Biochemist: A glutamate sits among leucines and valines in this site on the target, Ribonuclease VapC20 from Clostridia, a charge on an otherwise greasy stretch of helix.

The target's sequence: MKKLFVDTSAWVAVVNRRDQYHTIAAPFYKKALKEYGQLLTTNLVAAETYVLLRLDSGLDVALGWWEKISASLKIQVVYIDSDITTEAVKLLRKFDDQTFSLTDAVSFKVMERGGIEEAFAFDVHFKVAGFTMLP

The starting minibinder, 73 residues long: SHEALQTVAVYSNAYSFRLDRALGNPDTTAEQRYKILRGFRDAADAAAARWGEDAVRDMVREIAEWQRILDAQ

Co-folded model of the target and the binder:
């Protein structure tokens, strides 16, 4: 079964009903949980998502989300070590004409190492980096 | 440090995401946009107090760019 990478922009769109992409993201997420063997994210994506949810929706929403993804057997949070961070920084230096964040670069390295071609994301940087953006 | 790099990146991305969304939303007031930017400055100040000014150099540069963007609206 396929793997799907989930970006900050997608997590926020799923959880925050006021997000401009919510009506697209929420049904896609439910479908992806059934159709993919594994959904992957990183601890950096998770931390960003938590901060955004905390600022926009409050502590209960942010912690509720974290507890839900942590309890899921389908969702893997990849914890980033210094080796992946070093490689991500090299990628940022190589593509200095792009506005990739460190989190983006780490996500791209995780996807590359895992052979993951598809990202649930609304951030065009995933398409720029050569990945397939879904939905 | 590794911790400083990750924390600065997380907060920079979170606030940039909020500012980008606010700028694209016609219902968001200028006052609301500048409130987000003040939050970004506060996060940079807290990180600088913890890890020093060098740790937040990119963050401060990004805040200055957002200031210019908002002022041009």
């Amino acid at each position: 079964m396929k793997k799907l990478f989930v970006d900050t922009s997608a997590w926020v769109a799923v959880v925050n009903r006021r997000d401009q992409y919510h009506t697209i993201a929420a049904p896609f997420y439910k479908k992806a949980l059934k159709e993919y063997g594994q959904l992957l994210t990183t601890n950096l994506v998770a931390a960003e998502t938590y901060v955004l949810l905390r600022l926009d929706s409050g502590l209960d929403v942010a912690l509720g989300w974290w507890e839900k993804i942590s309890a899921s057997l389908k969702i893997q949070v990849v914890y980033i070590d210094s080796d992946i961070t070093t490689e991500a920084v090299k990628l940022l230096r190589k593509f200095d004409d792009q506005t990739f964040s460190l989190t983006d670069a780490v996500s791209f390295k995780v996807m590359e190492r895992g052979g993951i071609e598809e990202a649930f994301a609304f951030d065009v940087h995933f398409k720029v980096a050569g990945f397939t953006m879904l939905p | 440090s590794h911790e400083a790099l990750q924390t600065v990146a997380v907060y920079s991305n979170a606030y940039s995401f909020r500012l980008d969304r606010a700028l694209g939303n016609p219902d968001t007031t200028a006052e609301q946009r500048y409130k987000i930017l003040r939050g970004f400055r506060d996060a940079a100040d807290a990180a600088a107090a913890r890890w020093g000014e060098d740790a937040v150099r990119d963050m401060v540069r990004e805040i200055a760019e957002w200031q210019r963007i908002l002022d041009a609206q």

How do they meet?

Structural biologist: The binder's first helix lies across that glutamate, the target's Glu48, reaching from the target's Thr85 at one end to its Asp19 at the other. All structures and binding changes here are computed predictions, not lab measurements.

Biochemist: The binder's Tyr15 rests on the target's Leu55. Is the Y15M variant an upgrade or a downgrade?

Structural biologist: Neither; a predicted sideways move, so Tyr15 stays. Methionine also reaches Leu55, suggesting that this contact doesn't require a ring.

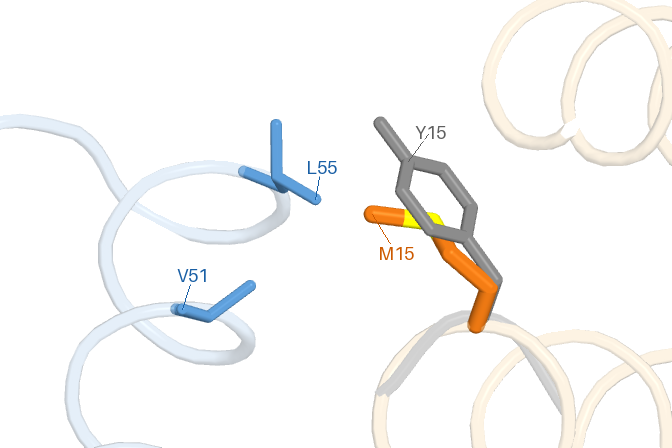
Y15M beside the target's Val51 and Leu55, with the old side chain gray, the new one orange and target residues blue. Each close-up shows one of several predicted models, with close polar atoms joined by dashes; some don't hold up in repeat predictions, and the text doesn't count them.

Biochemist: The binder's His2 touches the target's Asp81 and Ser82 and hydrogen-bonds to Thr85, while Leu5 meets the target's Leu102. What do H2T and L5K do to binding?

Structural biologist: They greatly weaken predicted binding and are dropped. No reliable bound arrangement emerges. Lysine's charge may suit Leu102 poorly, but the two effects can't be separated.

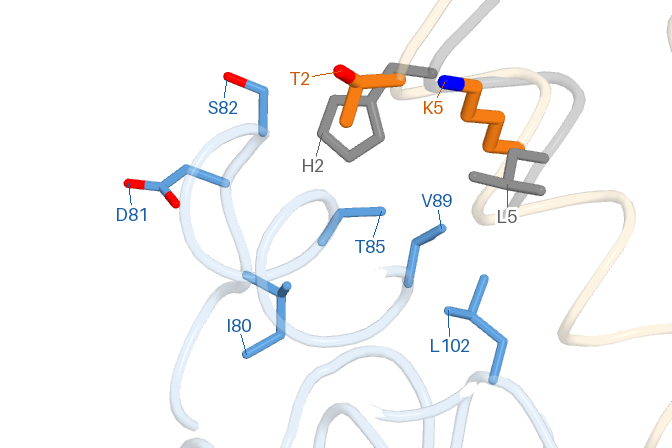
H2T and L5K with the target's Asp81, Ser82, Thr85 and Leu102.

Biochemist: What would you expect from H2Q, at that same histidine, plus V60E, at a third-helix valine with no steady target contact?

Structural biologist: Expect roughly unchanged binding, so the starting design stands. Gln2 touches the target's Ser82 and hydrogen-bonds to its backbone, perhaps offsetting the lost bond to Thr85. Glu60 finds no target partner, and the binder's Arg21 loses contact with the target's Tyr21.

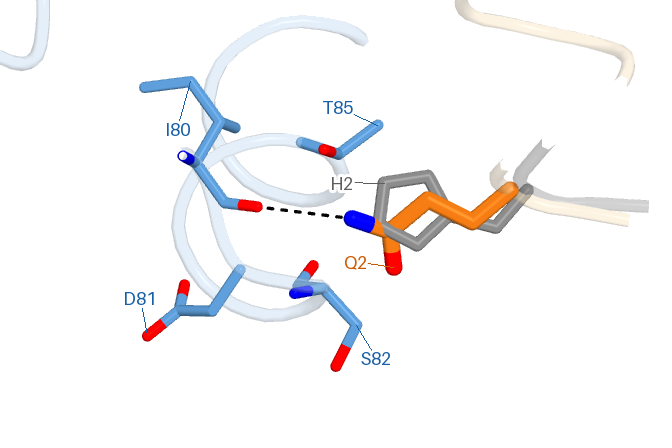
H2Q near the target's Asp81, Ser82 and Thr85.

Biochemist: H2E again replaces the histidine bonded to Thr85, and Q6L replaces a binder glutamine lying against the target's Leu44. Any binding penalty from the pair?

Structural biologist: None; it's a predicted bonus, and this becomes the best design so far. Glu2 hydrogen-bonds to Thr85, and Leu6 sits against Leu44. Leucine plausibly suits that nonpolar neighbour better, though neither mutation can take sole credit.

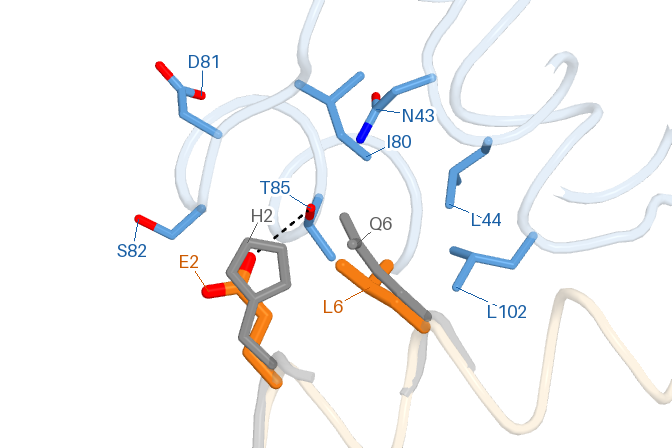
H2E and Q6L with the target's Leu44, Ile80, Ser82 and Thr85.

Biochemist: E2A removes the glutamate that now bonds to Thr85. Does that variant show enhanced affinity over the best design so far?

Structural biologist: No, predicted affinity is diminished, and Glu2 stays. Alanine makes no lasting target contact, so the polar link probably contributes.

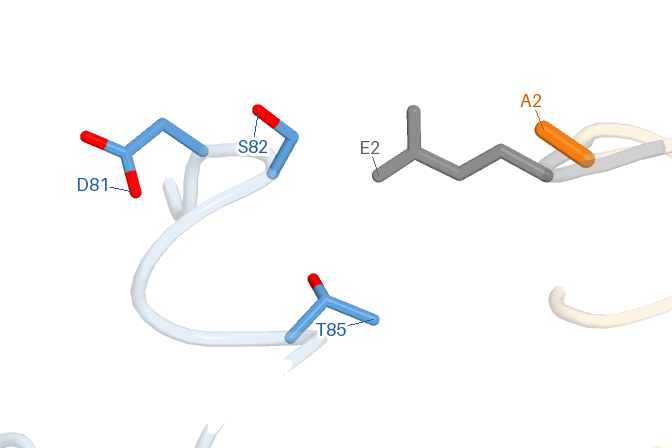
E2A beside the target's Asp81, Ser82 and Thr85.

Biochemist: The binder's own Ala47, in its second helix, has no regular contact with the target. Is A47L an upgrade or a downgrade?

Structural biologist: A predicted upgrade, carried forward with H2E and Q6L. Leu47 doesn't engage the target either, so its contacts don't explain the gain. It might stabilize the binder's fold.

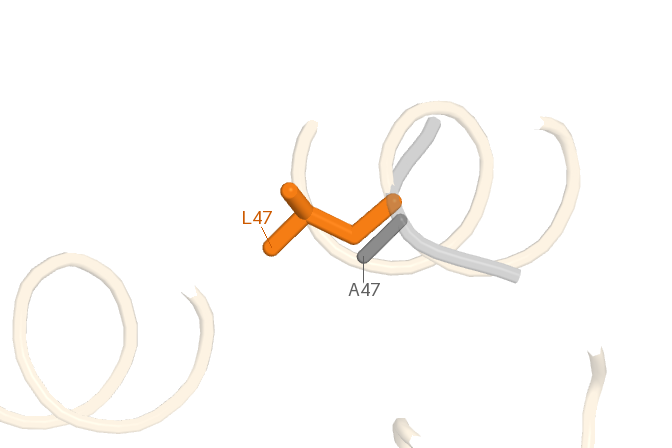
A47L in the binder, with no target residue near enough to draw.

Biochemist: The binder's Arg21 forms a salt bridge with the target's Asp19 and leans on its Tyr21. What does R21Y do to binding?

Structural biologist: It sharply weakens modelled binding, so arginine stays. The binder can no longer be placed with confidence. Tyrosine lacks the positive charge that pairs with Asp19, and its rigid ring may fit poorly.

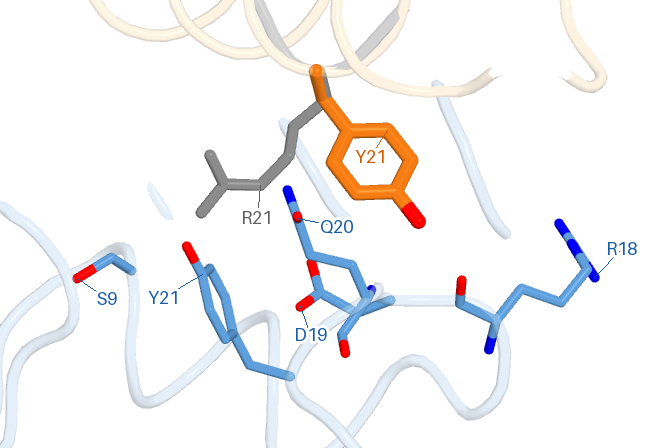
R21Y laid onto the earlier design's pose, near the target's Asp19, Gln20 and Tyr21.

Biochemist: The binder's Val10 nestles against the target's Ala47 and Glu48. What would you expect from V10H?

Structural biologist: Expect much weaker binding; Val10 is kept. There's no trustworthy complex to inspect, but histidine is probably too large and polar for such a close approach between helices.

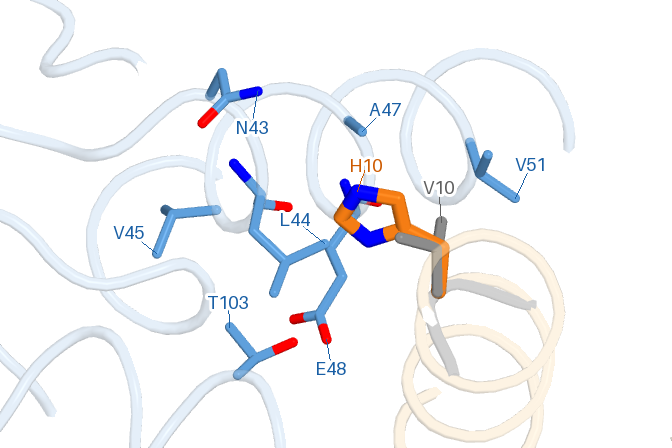
V10H laid onto the earlier design's pose, near the target's Leu44, Ala47, Glu48 and Val51.

Biochemist: The binder's Glu2 now hydrogen-bonds to the target's Ser82 and Thr85, and Tyr11 covers the target's Val51. Any penalty from E2Q with Y11V?

Structural biologist: Yes, a predicted penalty, so neither is kept. Gln2 holds only Thr85, and Val11 has no steady hold on the target, perhaps because it is too short. Either loss could be responsible.

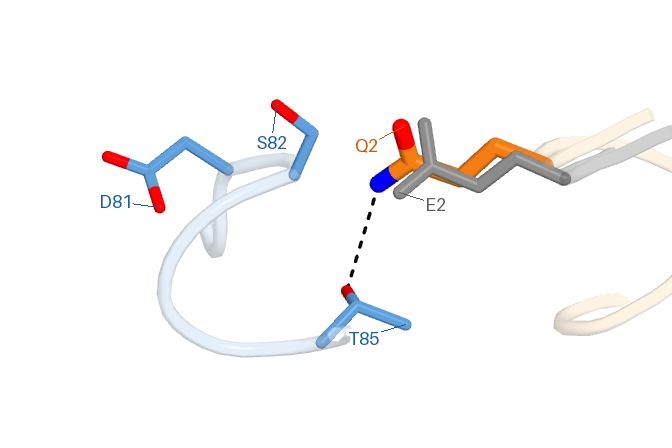
E2Q beside the target's Asp81, Ser82 and Thr85.

Biochemist: The binder's Phe17 fits against the target's Ser9, Val12 and Leu52, while Arg21 pairs with Asp19. Does F17Y with R21Q enhance affinity over the best design so far?

Structural biologist: No, computed affinity is diminished, and both are dropped. Tyr17 loses Val12, while Gln21 trades the salt bridge for a hydrogen bond and leaves the target's Tyr21. The binder's Arg18 also slips off the target's Leu55. Poorer packing and lost charge may both matter.

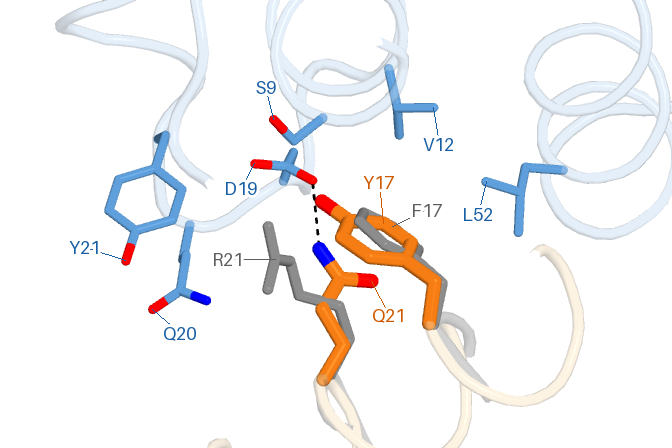
F17Y and R21Q with the target's Ser9, Val12, Asp19, Tyr21 and Leu52.

Biochemist: The binder's Ala14 touches the target's Val51 and Leu52. Is A14P, combined with R21Q at that salt bridge, an upgrade or a downgrade?

Structural biologist: A large predicted downgrade, also discarded, with no convincing binding mode. Proline lacks the backbone NH needed in mid-helix, which makes it a suspect, but R21Q could share the blame.

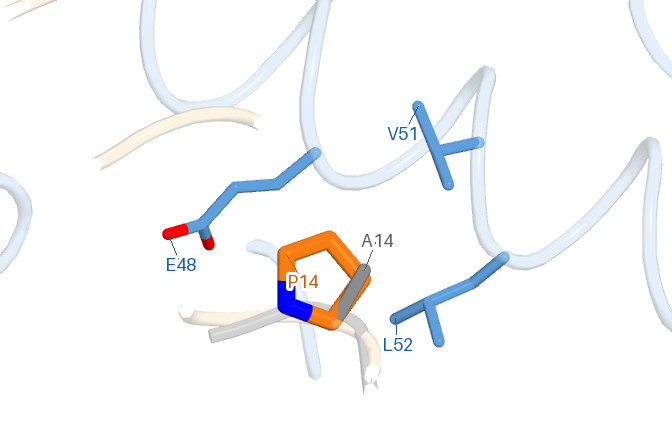
A14P facing the target's Glu48, Val51 and Leu52.

Biochemist: Back to the binder's Tyr11, lying over Val51. What does Y11S alone do?

Structural biologist: It weakens predicted binding severely, so Tyr11 remains. The binder's placement becomes uncertain. A small, polar serine presumably can't cover Val51 as the ring does.

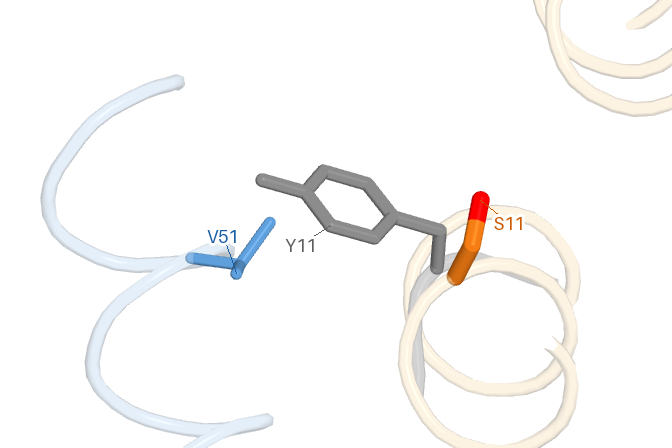
Y11S beside the target's Val51.

Biochemist: And what would you expect from A14V, at the alanine touching Val51 and Leu52?

Structural biologist: Expect stronger binding, probably; it joins the best design so far. Val14 keeps both contacts and adds the target's Glu48, apparently filling spare room. The gain comes even though the binder's Asn13 loses its hydrogen bond to the target's Thr103.

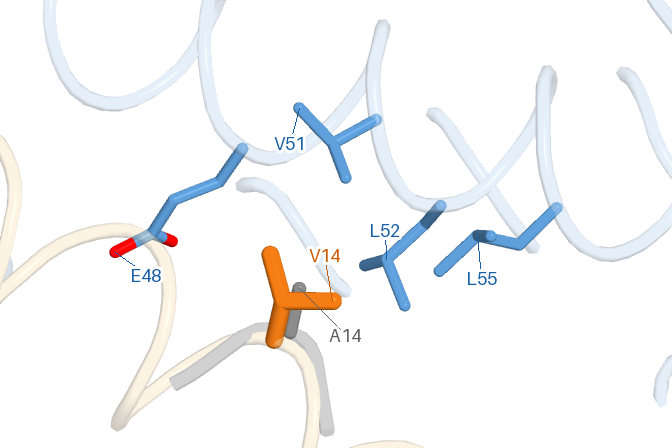
A14V among the target's Glu48, Val51, Leu52 and Leu55.

Biochemist: Glu31, in the binder's second helix, has no consistent target partner. Any binding penalty from E31P?

Structural biologist: None predicted, and no bonus either, so it isn't adopted. Pro31 also stays off the target, though the binder's Leu6 picks up the target's Ile80. The position may lie close enough to the helix's start to tolerate proline.

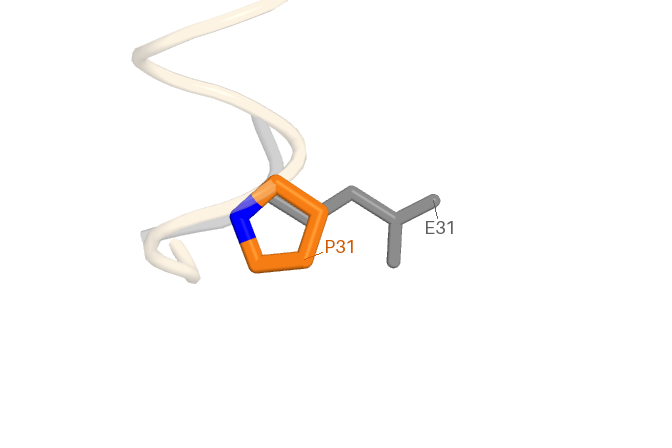
E31P in the binder, with no target residue close enough to show.

Biochemist: The binder's Asn13 touches and hydrogen-bonds to the target's Glu48, while Glu2 holds Ser82 and Thr85. Does E2K with N13D enhance affinity?

Structural biologist: No, predicted affinity is diminished, and neither is kept. Lys2 only grazes Ser82. Asp13 hydrogen-bonds to the target's Ser101 and Thr103 but puts a negative charge against Glu48. That repulsion, the bonds lost at position 2, or both could explain it.

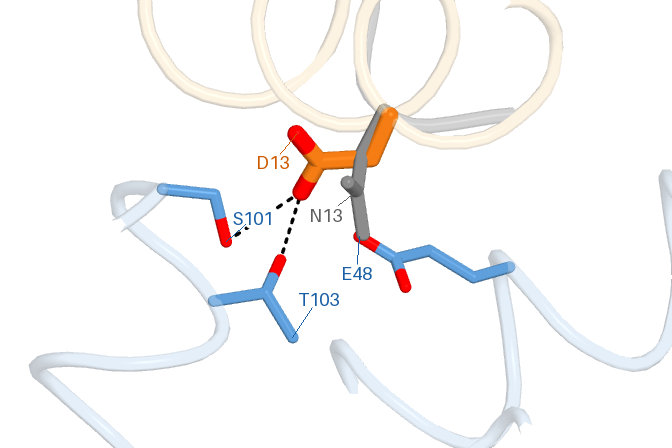
N13D with the target's Glu48, Ser101 and Thr103.

Biochemist: Take F17Y by itself, changing the ring that meets Ser9, Val12 and Leu52. Upgrade or downgrade?

Structural biologist: A predicted downgrade, so Phe17 stays. Tyr17 keeps Val12 and Leu52 but loses Ser9, and the binder's Arg21 parts from the target's Tyr21. The added hydroxyl seems hard to accommodate in this pocket.

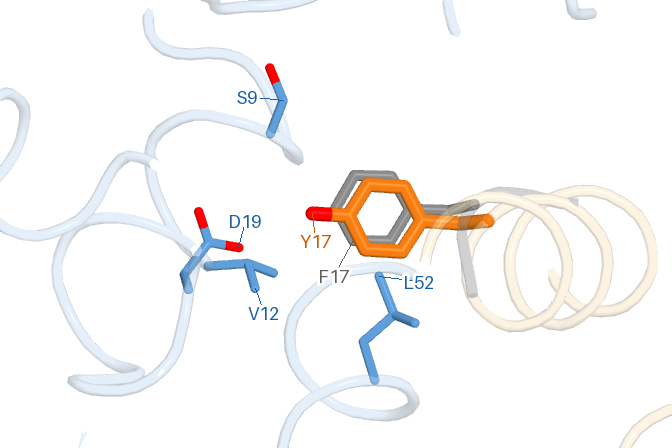
F17Y near the target's Ser9, Val12, Asp19 and Leu52.

Biochemist: F17L replaces that same ring, and E2W replaces the glutamate bonded to Ser82 and Thr85. What do they do together?

Structural biologist: They weaken modelled binding and are set aside. Trp2 rests on Thr85 without the hydrogen bonds. Leu17 touches the target's Thr8 and Leu52 but gives up Ser9 and Val12. The binder's Arg18 gains packing against the target's Asp56, and Arg21 reaches the target's Gln20 and Ser9 backbone, apparently too little to compensate.

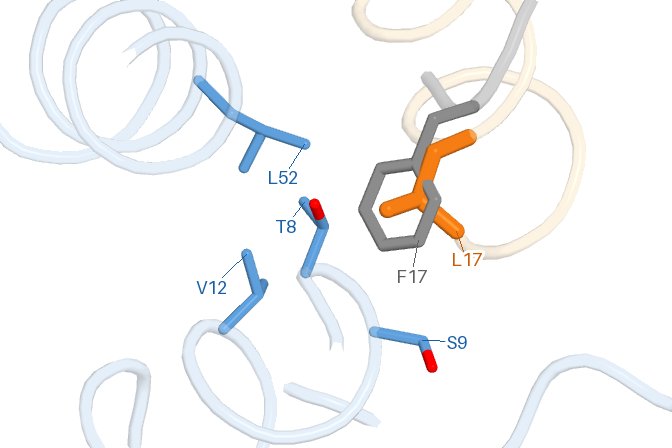
F17L with the target's Thr8, Ser9, Val12 and Leu52.

Biochemist: The binder's Tyr11 and Tyr15 cover the target's Val51 and Leu55, respectively. What would you expect from Y11F with Y15R?

Structural biologist: Expect far weaker binding; both tyrosines stay. Phe11 and Arg15 merely brush those partners, and Glu2 loses its bond to Ser82. Arginine may be a poor match for Leu55, but an effect of the missing hydroxyl at position 11 can't be excluded.

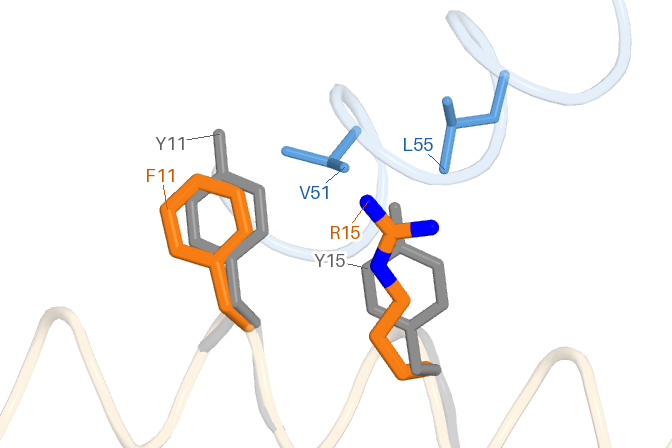
Y11F and Y15R beside the target's Val51 and Leu55.

Biochemist: Which design is best overall?

Structural biologist: The one carrying H2E, Q6L, A14V and A47L. It is predicted to bind far better than the start, with a confidently modelled interface.

Its sequence: SEEALLTVAVYSNVYSFRLDRALGNPDTTAEQRYKILRGFRDAADALAARWGEDAVRDMVREIAEWQRILDAQ

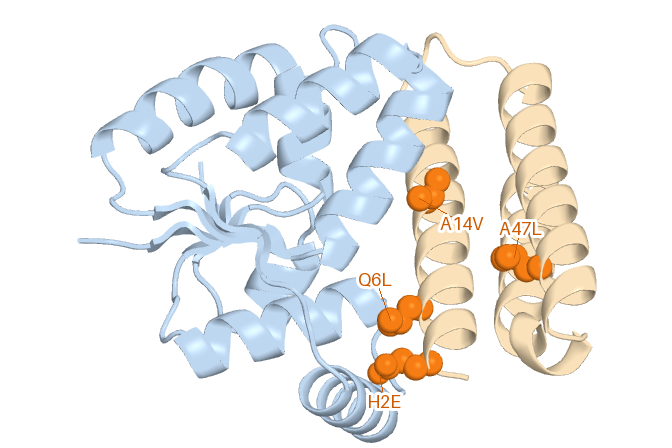
The whole final complex, with the target pale blue, the binder pale orange and side chains that differ from the start as orange spheres.

Biochemist: So what does this target want from a binder?

Structural biologist: The predictions favor one helix with a largely nonpolar face and polar anchors at its ends. The binder's Leu5 and Ala9 meet the target's Leu102, and Leu6 meets Leu44. Compact valines at binder positions 10 and 14 fit around the target's Glu48. Tyr11 covers the target's Val51, tyrosine or methionine at 15 covers Leu55, and phenylalanine at 17 suits the pocket by Val12 and Leu52. Away from the interface, leucine is favored over alanine at binder position 47.

For polar contacts, the favored design uses Glu2 against the target's Ser82 and Thr85, neutral Asn13 against Glu48, and Arg18 and Arg21 against Asp56 and Asp19, respectively.

Single mutations argue against alanine at 2, histidine at 10, serine at 11, and tyrosine at 17 or 21. Less certainly, since they come only in pairs, the predictions also disfavor positive charges facing the target's leucines from positions 5 and 15, proline in the middle of the binding helix, and an acid beside the target's Glu48.